# Fitting a nanobody to a tail fiber assembly protein

The starting design was a nanobody modelled against the helices and C-terminal loop of a tail fiber assembly protein from Herbaspirillum. All structures and binding effects described here were computed rather than measured.

Target: MQTFAIIEKDMVVNIVLSDDTEQLARGLAQGQRAEGLPTDSSVAIGDRYAKGKFISCDRSPAPLALDMEQVLARNKVTYTGLMTIAGMAIEPLKDAAELGQATAEELSALAAWRQYRIDLSRVNLSADPVEWPAEPSATP

Starting nanobody: QVQLVESGGGLVQPGGRLRLSCAASGFPFFLFDLQWYRQSPGTERELVAAINRVGFETDYGDSVKGRFTISRDNAKTTVYLEMNSLKPEDTATYYCSAERGTTVYWGRGTQVTVSS

Predicted structure:
Amino acid sequence: MQTFAIIEKDMVVNIVLSDDTEQLARGLAQGQRAEGLPTDSSVAIGDRYAKGKFISCDRSPAPLALDMEQVLARNKVTYTGLMTIAGMAIEPLKDAAELGQATAEELSALAAWRQYRIDLSRVNLSADPVEWPAEPSATP
Amino acid sequence: QVQLVESGGGLVQPGGRLRLSCAASGFPFFLFDLQWYRQSPGTERELVAAINRVGFETDYGDSVKGRFTISRDNAKTTVYLEMNSLKPEDTATYYCSAERGTTVYWGRGTQVTVSS
Repeated sequence: MQTFAIIEKDMVVNIVLSDDTEQLARGLAQGQRAEGLPTDSSVAIGDRYAKGKFISCDRSPAPLALDMEQVLARNKVTYTGLMTIAGMAIEPLKDAAELGQATAEELSALAAWRQYRIDLSRVNLSADPVEWPAEPSATP
Repeated sequence: QVQLVESGGGLVQPGGRLRLSCAASGFPFFLFDLQWYRQSPGTERELVAAINRVGFETDYGDSVKGRFTISRDNAKTTVYLEMNSLKPEDTATYYCSAERGTTVYWGRGTQVTVSS
């Protein structure tokens, strides 16, 4: 029984145990290959394989989930940024509407950006992932 | 008319420093994510650094991480690239880009040459 790294596009995508190299080879998806590993290898999913050598990547595990404090903090930064952007888009459109100078396109854009800002205010920032509302395509 | 105008390129010795600027006009800059790309003759254009419009979060190509810093100034509608510890491998034409959805604008580029 030997450990193998499954490699696709120069990246380790899986680590498997096998005692039948021919069966392992037949089971590979197109574009994959297997390289044998020593029993005490430190090779992990996400490492690269180039020129016959494994190259460690940044080994921070890809977060499947951050802890809830980190999730909330990240989402608050995003929320604040999106709210700032929405405000910057809304202000000139609002001015045009208040002065009776808005075009039909500007009134439509104002309505879309205001609805977006309302939807932002109702987002559950504790969710992972957050379902952020779609930003309007219209520009002020 | 949309414009992205890069400046600050030049000839510098290995280990040197440069600061690139990209002045933007003609579009709502604050709605756009910004990037620096580079390209040497005979190679594909590669991402060097990116900065988003939300929170100014940054990302870097592996070969420049720790040496280059991207920043943006929405009041001056300008994106910057601080380049430290320059190596001959950094020699390229550097382009800024602005992206929103499927819209992408490109600058004309500025040459950076790192040579002894």

Residues are numbered sequentially along each chain, not by an antibody convention. In the binder's first recognition loop, CDR1, Pro28 and Leu31 touched target Thr139, Leu31 also met Trp113, and Phe30 lay against a target helix. CDR2 placed Arg53 and Val54 along that same helix. Arg53 and, from CDR3, Arg100 formed salt bridges with target Glu135.

## 1. Phe30Trp

Binder Phe30 rested on a hydrophobic patch of target Ile85, Met88 and Ala89. Phe30Trp was predicted to weaken binding. Tryptophan kept these contacts and also reached Pro140, so the contacts alone did not explain the loss.

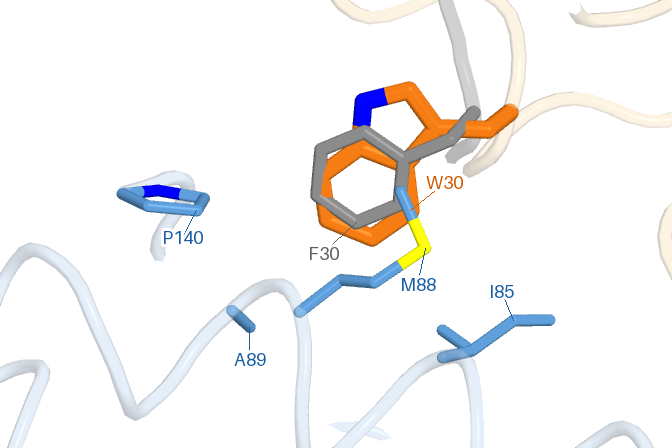
Phe30Trp, with the old side chain gray, the new one orange, and target Ile85, Met88, Ala89 and Pro140 blue. The close-ups each come from a single predicted structure, whose polar contacts are dashed; only those that persist from model to model count as bonds in the text.

## 2. Arg100Leu

Besides pairing with target Glu135, binder Arg100 hydrogen-bonded to the backbone of Pro136 and Ser137. Against the starting design, the Arg100Leu variant lost heavily on predicted affinity. No reliable pose emerged, probably because leucine offers neither a charge nor side-chain hydrogen bonds.

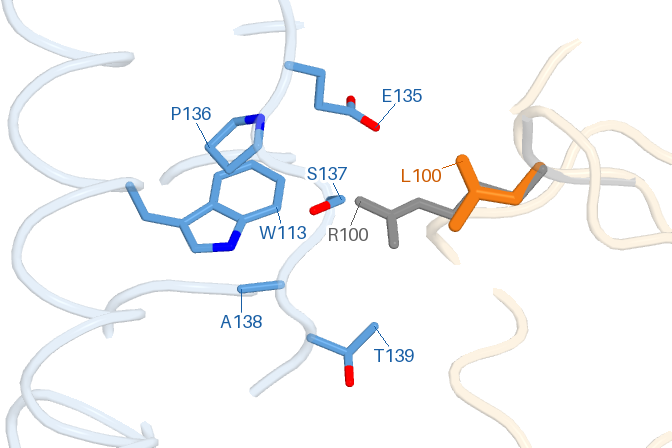
Arg100Leu overlaid on the earlier pose, near target Glu135, Pro136 and Ser137.

## 3. Phe30Tyr/Leu31Ile/Val54Leu

Binder Phe30 covered the hydrophobic patch, Leu31 met target Trp113 and Thr139, and Val54 sat against Thr78, Gly81 and Leu82. Together, these mutations severely compromised computed affinity. The binder could not be placed with confidence. Even conservative changes may spoil a close fit, although none could be blamed individually.

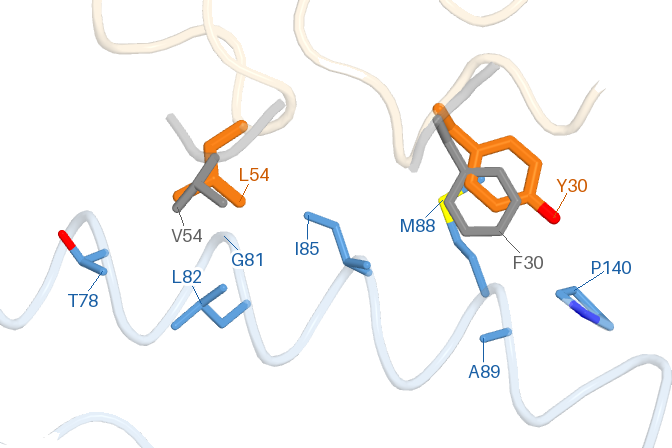
Val54Leu and Phe30Tyr overlaid on the earlier pose, near target Thr78, Gly81, Leu82, Ile85 and Met88.

## 4. Val54Ser

Binder Val54 lay over target Gly81, between Thr78 and Leu82. Val54Ser was predicted to weaken binding greatly, and the pose became uncertain. Glycine leaves a shallow hollow on a helix, which valine probably filled better than small, polar serine could.

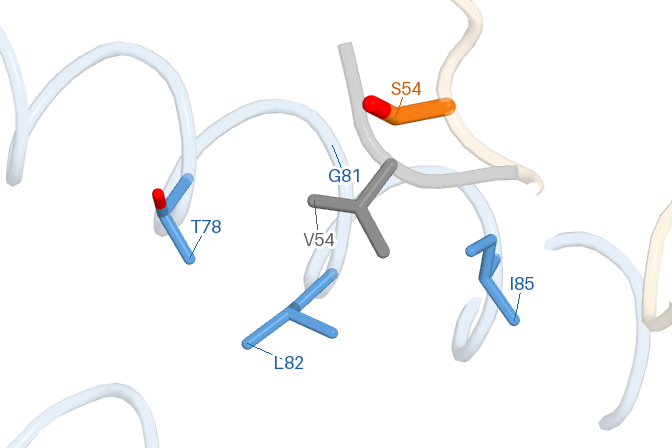
Val54Ser overlaid on the earlier pose, near target Thr78, Gly81 and Leu82.

## 5. Arg100Ser

Arg100Ser put a short polar residue where binder Arg100 had reached target Glu135 and the neighbouring backbone. The variant fell far behind the start on predicted affinity and had no dependable pose. Serine can hydrogen-bond, but presumably lacked the necessary reach and charge.

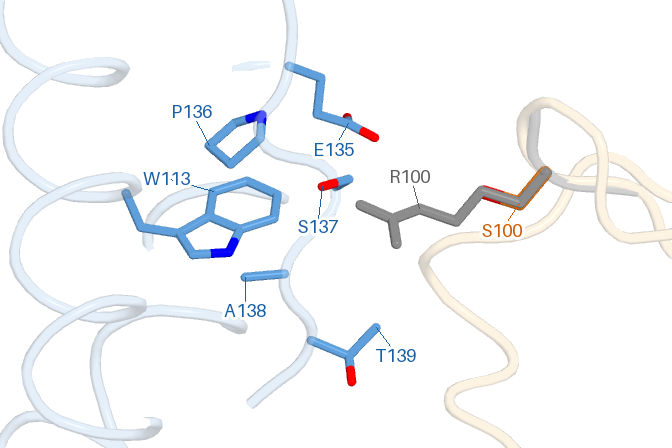
Arg100Ser overlaid on the earlier pose, near target Glu135, Pro136 and Ser137.

## 6. Phe30Leu/Leu31Tyr/Arg53Tyr

Binder Phe30 and Arg53 shared target Ile85, Arg53 also paired with Glu135, and Leu31 touched Trp113 and Thr139. With all three replaced, modelled affinity dropped sharply. No trustworthy pose remained. Loss of the salt bridge was a plausible cause, but could not be separated from the CDR1 changes.

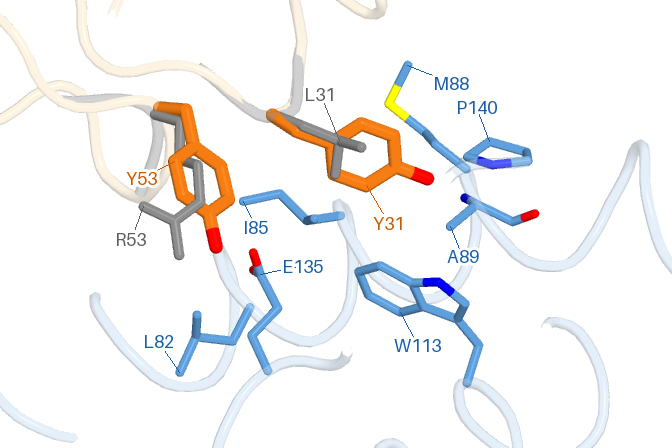
Arg53Tyr and Leu31Tyr overlaid on the earlier pose, near target Ile85, Trp113 and Glu135.

## 7. Arg100Phe

Arg100Phe exchanged the binder's link to target Glu135, Pro136 and Ser137 for an aromatic ring. It was predicted to weaken binding severely, and the binder's placement was unresolved. Bulk apparently could not replace arginine's polar interactions.

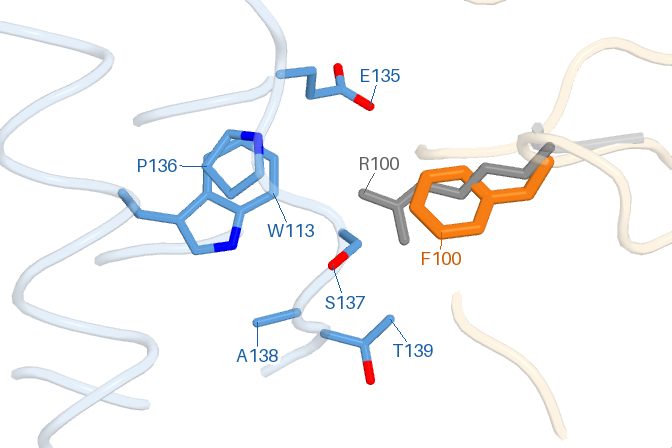
Arg100Phe overlaid on the earlier pose, near target Trp113, Glu135, Pro136 and Ser137.

## 8. Pro28Asp

Binder Pro28 leaned on target Thr139. The Pro28Asp variant lost by a wide margin on computed affinity and gave no convincing pose. Proline's rigidity may have shaped CDR1, or aspartate's charge may have been unwelcome there.

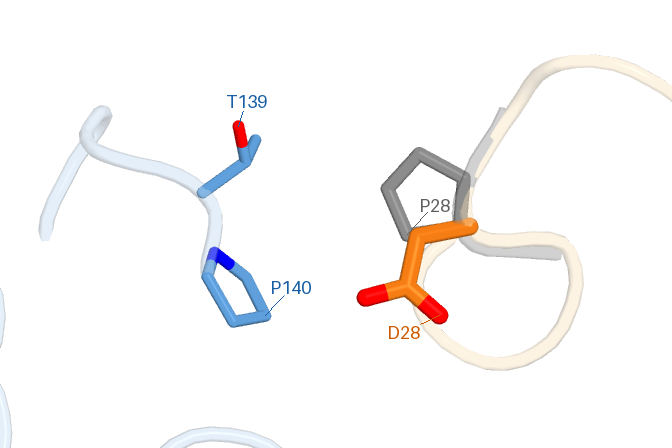
Pro28Asp overlaid on the earlier pose, near target Thr139 and Pro140.

## 9. Pro28Asp/Phe56Ser/Arg100Tyr

Binder Pro28 and Arg100 both touched the target's terminal loop, whereas Phe56 in CDR2 had no consistent partner. The combined mutations left predicted affinity far lower and the pose in doubt. Pro28Asp had been damaging alone, as had other replacements of Arg100, so little could be learned about Phe56Ser.

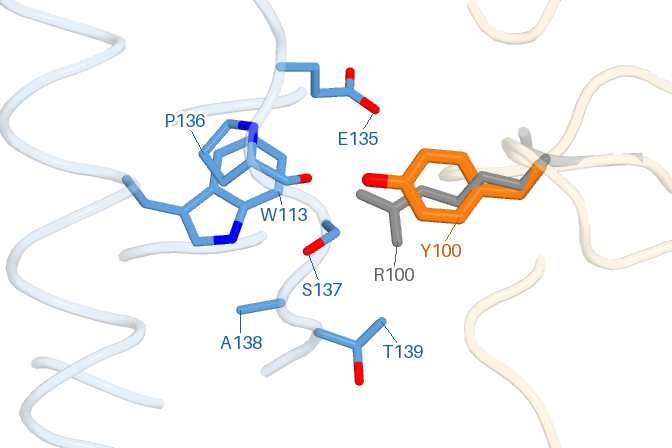
Arg100Tyr overlaid on the earlier pose, near target Glu135, Pro136 and Ser137.

## 10. Leu31Lys/Val54Glu/Arg100Val

Charged residues replaced binder Leu31, beside target Trp113, and Val54, over Gly81, while valine replaced the Arg100 that paired with Glu135. The combination was predicted to weaken binding. The nanobody adopted a different pose, in which Lys31 and Val100 made no lasting contact and Glu54 only grazed target Ile85. Burying new charges while losing a salt bridge probably disfavored the original arrangement.

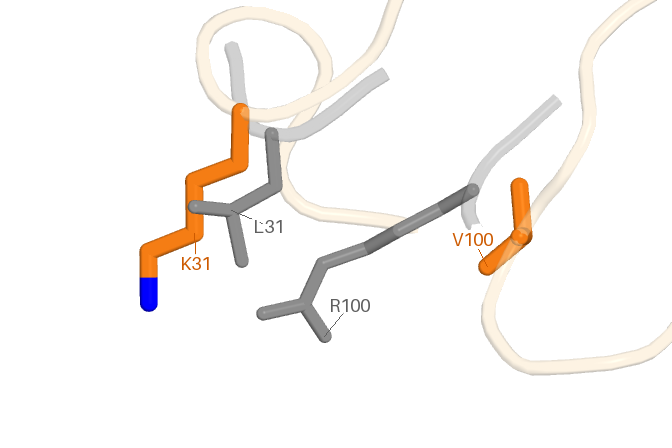
Arg100Val and Leu31Lys, with the old binder overlaid on the new pose and no target residue close enough to draw.

## 11. Arg53Ile

Binder Arg53 lay against target Ile85 while pairing with Glu135. Against the starting design, still the best design so far, Arg53Ile lost badly on predicted affinity. Its pose was unreliable. Isoleucine preserves nonpolar surface but cannot form a salt bridge, suggesting that the charge mattered.

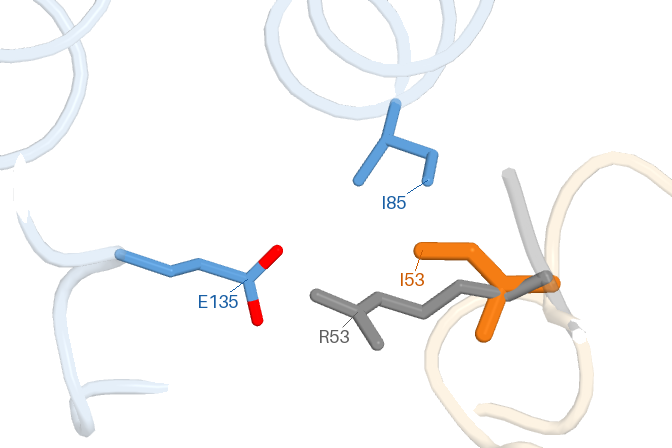
Arg53Ile overlaid on the earlier pose, near target Ile85 and Glu135.

## 12. Gly55Ile

Binder Gly55, in CDR2, had no persistent contact with the target. Introducing Gly55Ile improved predicted affinity, and this variant became the best design so far. Isoleucine reached target Val77, probably helping by extending the hydrophobic contact along the helix.

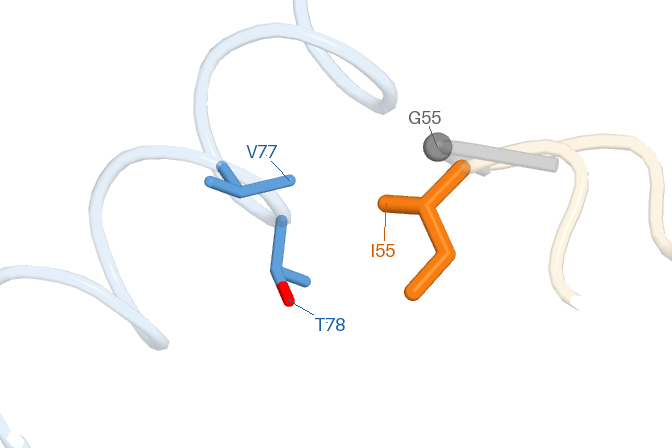
Gly55Ile beside target Val77 and Thr78.

## 13. Pro28Gly/Phe30Tyr/Arg53Ser

With Ile55 carried forward, these mutations altered the binder residues facing target Thr139, the hydrophobic patch and Glu135. They were predicted to weaken binding drastically, and no clear pose was found. A looser CDR1 and a missing salt bridge could both have contributed.

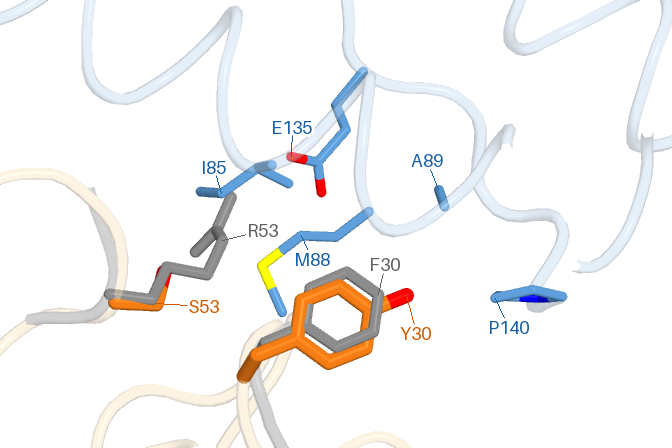
Phe30Tyr and Arg53Ser overlaid on the earlier pose, near target Ile85, Met88, Ala89 and Glu135.

## 14. Phe30Asp/Arg53Gly/Arg100Tyr

Binder Phe30 covered target Ile85, Met88 and Ala89, while both arginines engaged Glu135. Against the Gly55Ile design, this variant lost heavily on modelled affinity. It could not be positioned reliably, plausibly because it offered a negative charge to a nonpolar patch and deprived Glu135 of its partners.

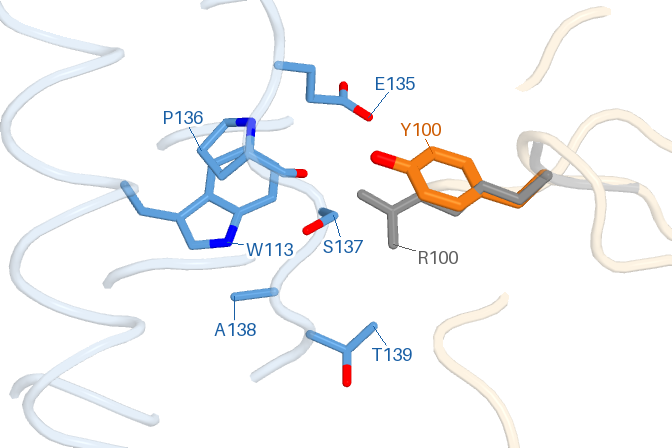
Arg100Tyr overlaid on the earlier pose, near target Trp113, Glu135, Pro136 and Ser137.

## 15. Asn52Glu/Ile55Thr/Gly101Arg

Binder Ile55 touched target Val77, while Asn52 in CDR2 and Gly101 in CDR3 had no regular partners. Introduced together, the mutations improved predicted affinity over the Gly55Ile design and were kept.

The pose shifted. Thr55 contacted target Val77 and Thr78, and Arg101 hydrogen-bonded to the backbone of Glu135 and Pro136 while resting against Ser137. Glu52 made no sustained contact. A firmer hold on the terminal loop was a likely explanation, but no variant isolated any of these mutations.

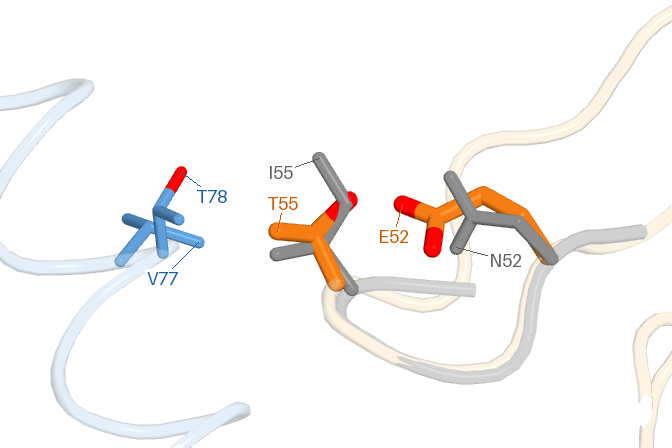
Ile55Thr and Asn52Glu, with target Val77 and Thr78.

## What the predictions favor

The best design overall carried Asn52Glu/Gly55Thr/Gly101Arg relative to the start. It was predicted to bind far better than the starting nanobody, with a confidently modelled interface.

Final nanobody: QVQLVESGGGLVQPGGRLRLSCAASGFPFFLFDLQWYRQSPGTERELVAAIERVTFETDYGDSVKGRFTISRDNAKTTVYLEMNSLKPEDTATYYCSAERRTTVYWGRGTQVTVSS

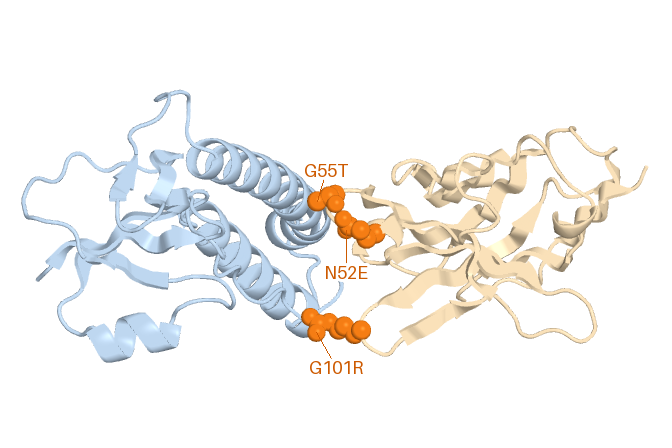
The final complex, with the target pale blue, the binder pale orange and side chains that differ from the start as orange spheres.

On the target's helices, the predictions favor closely fitting, mostly nonpolar side chains: binder Phe30 on Ile85, Met88 and Ala89, Leu31 on Trp113, and Val54 over Gly81. Leu31, however, was never changed alone. At binder position 55, they favor a branched residue that reaches target Val77, either isoleucine or, alongside the other final mutations, threonine.

At the terminal loop, they favor long, positively charged hydrogen-bond donors. Binder Arg53 and Arg100 paired with target Glu135, while Arg100 and Arg101 held the loop's backbone.

They argue against replacing Arg53 or Arg100, enlarging Phe30 to tryptophan, shrinking Val54 to serine, or putting aspartate at position 28. Both predicted gains came from keeping the original contact residues and giving an adjacent glycine position a side chain that could reach the target.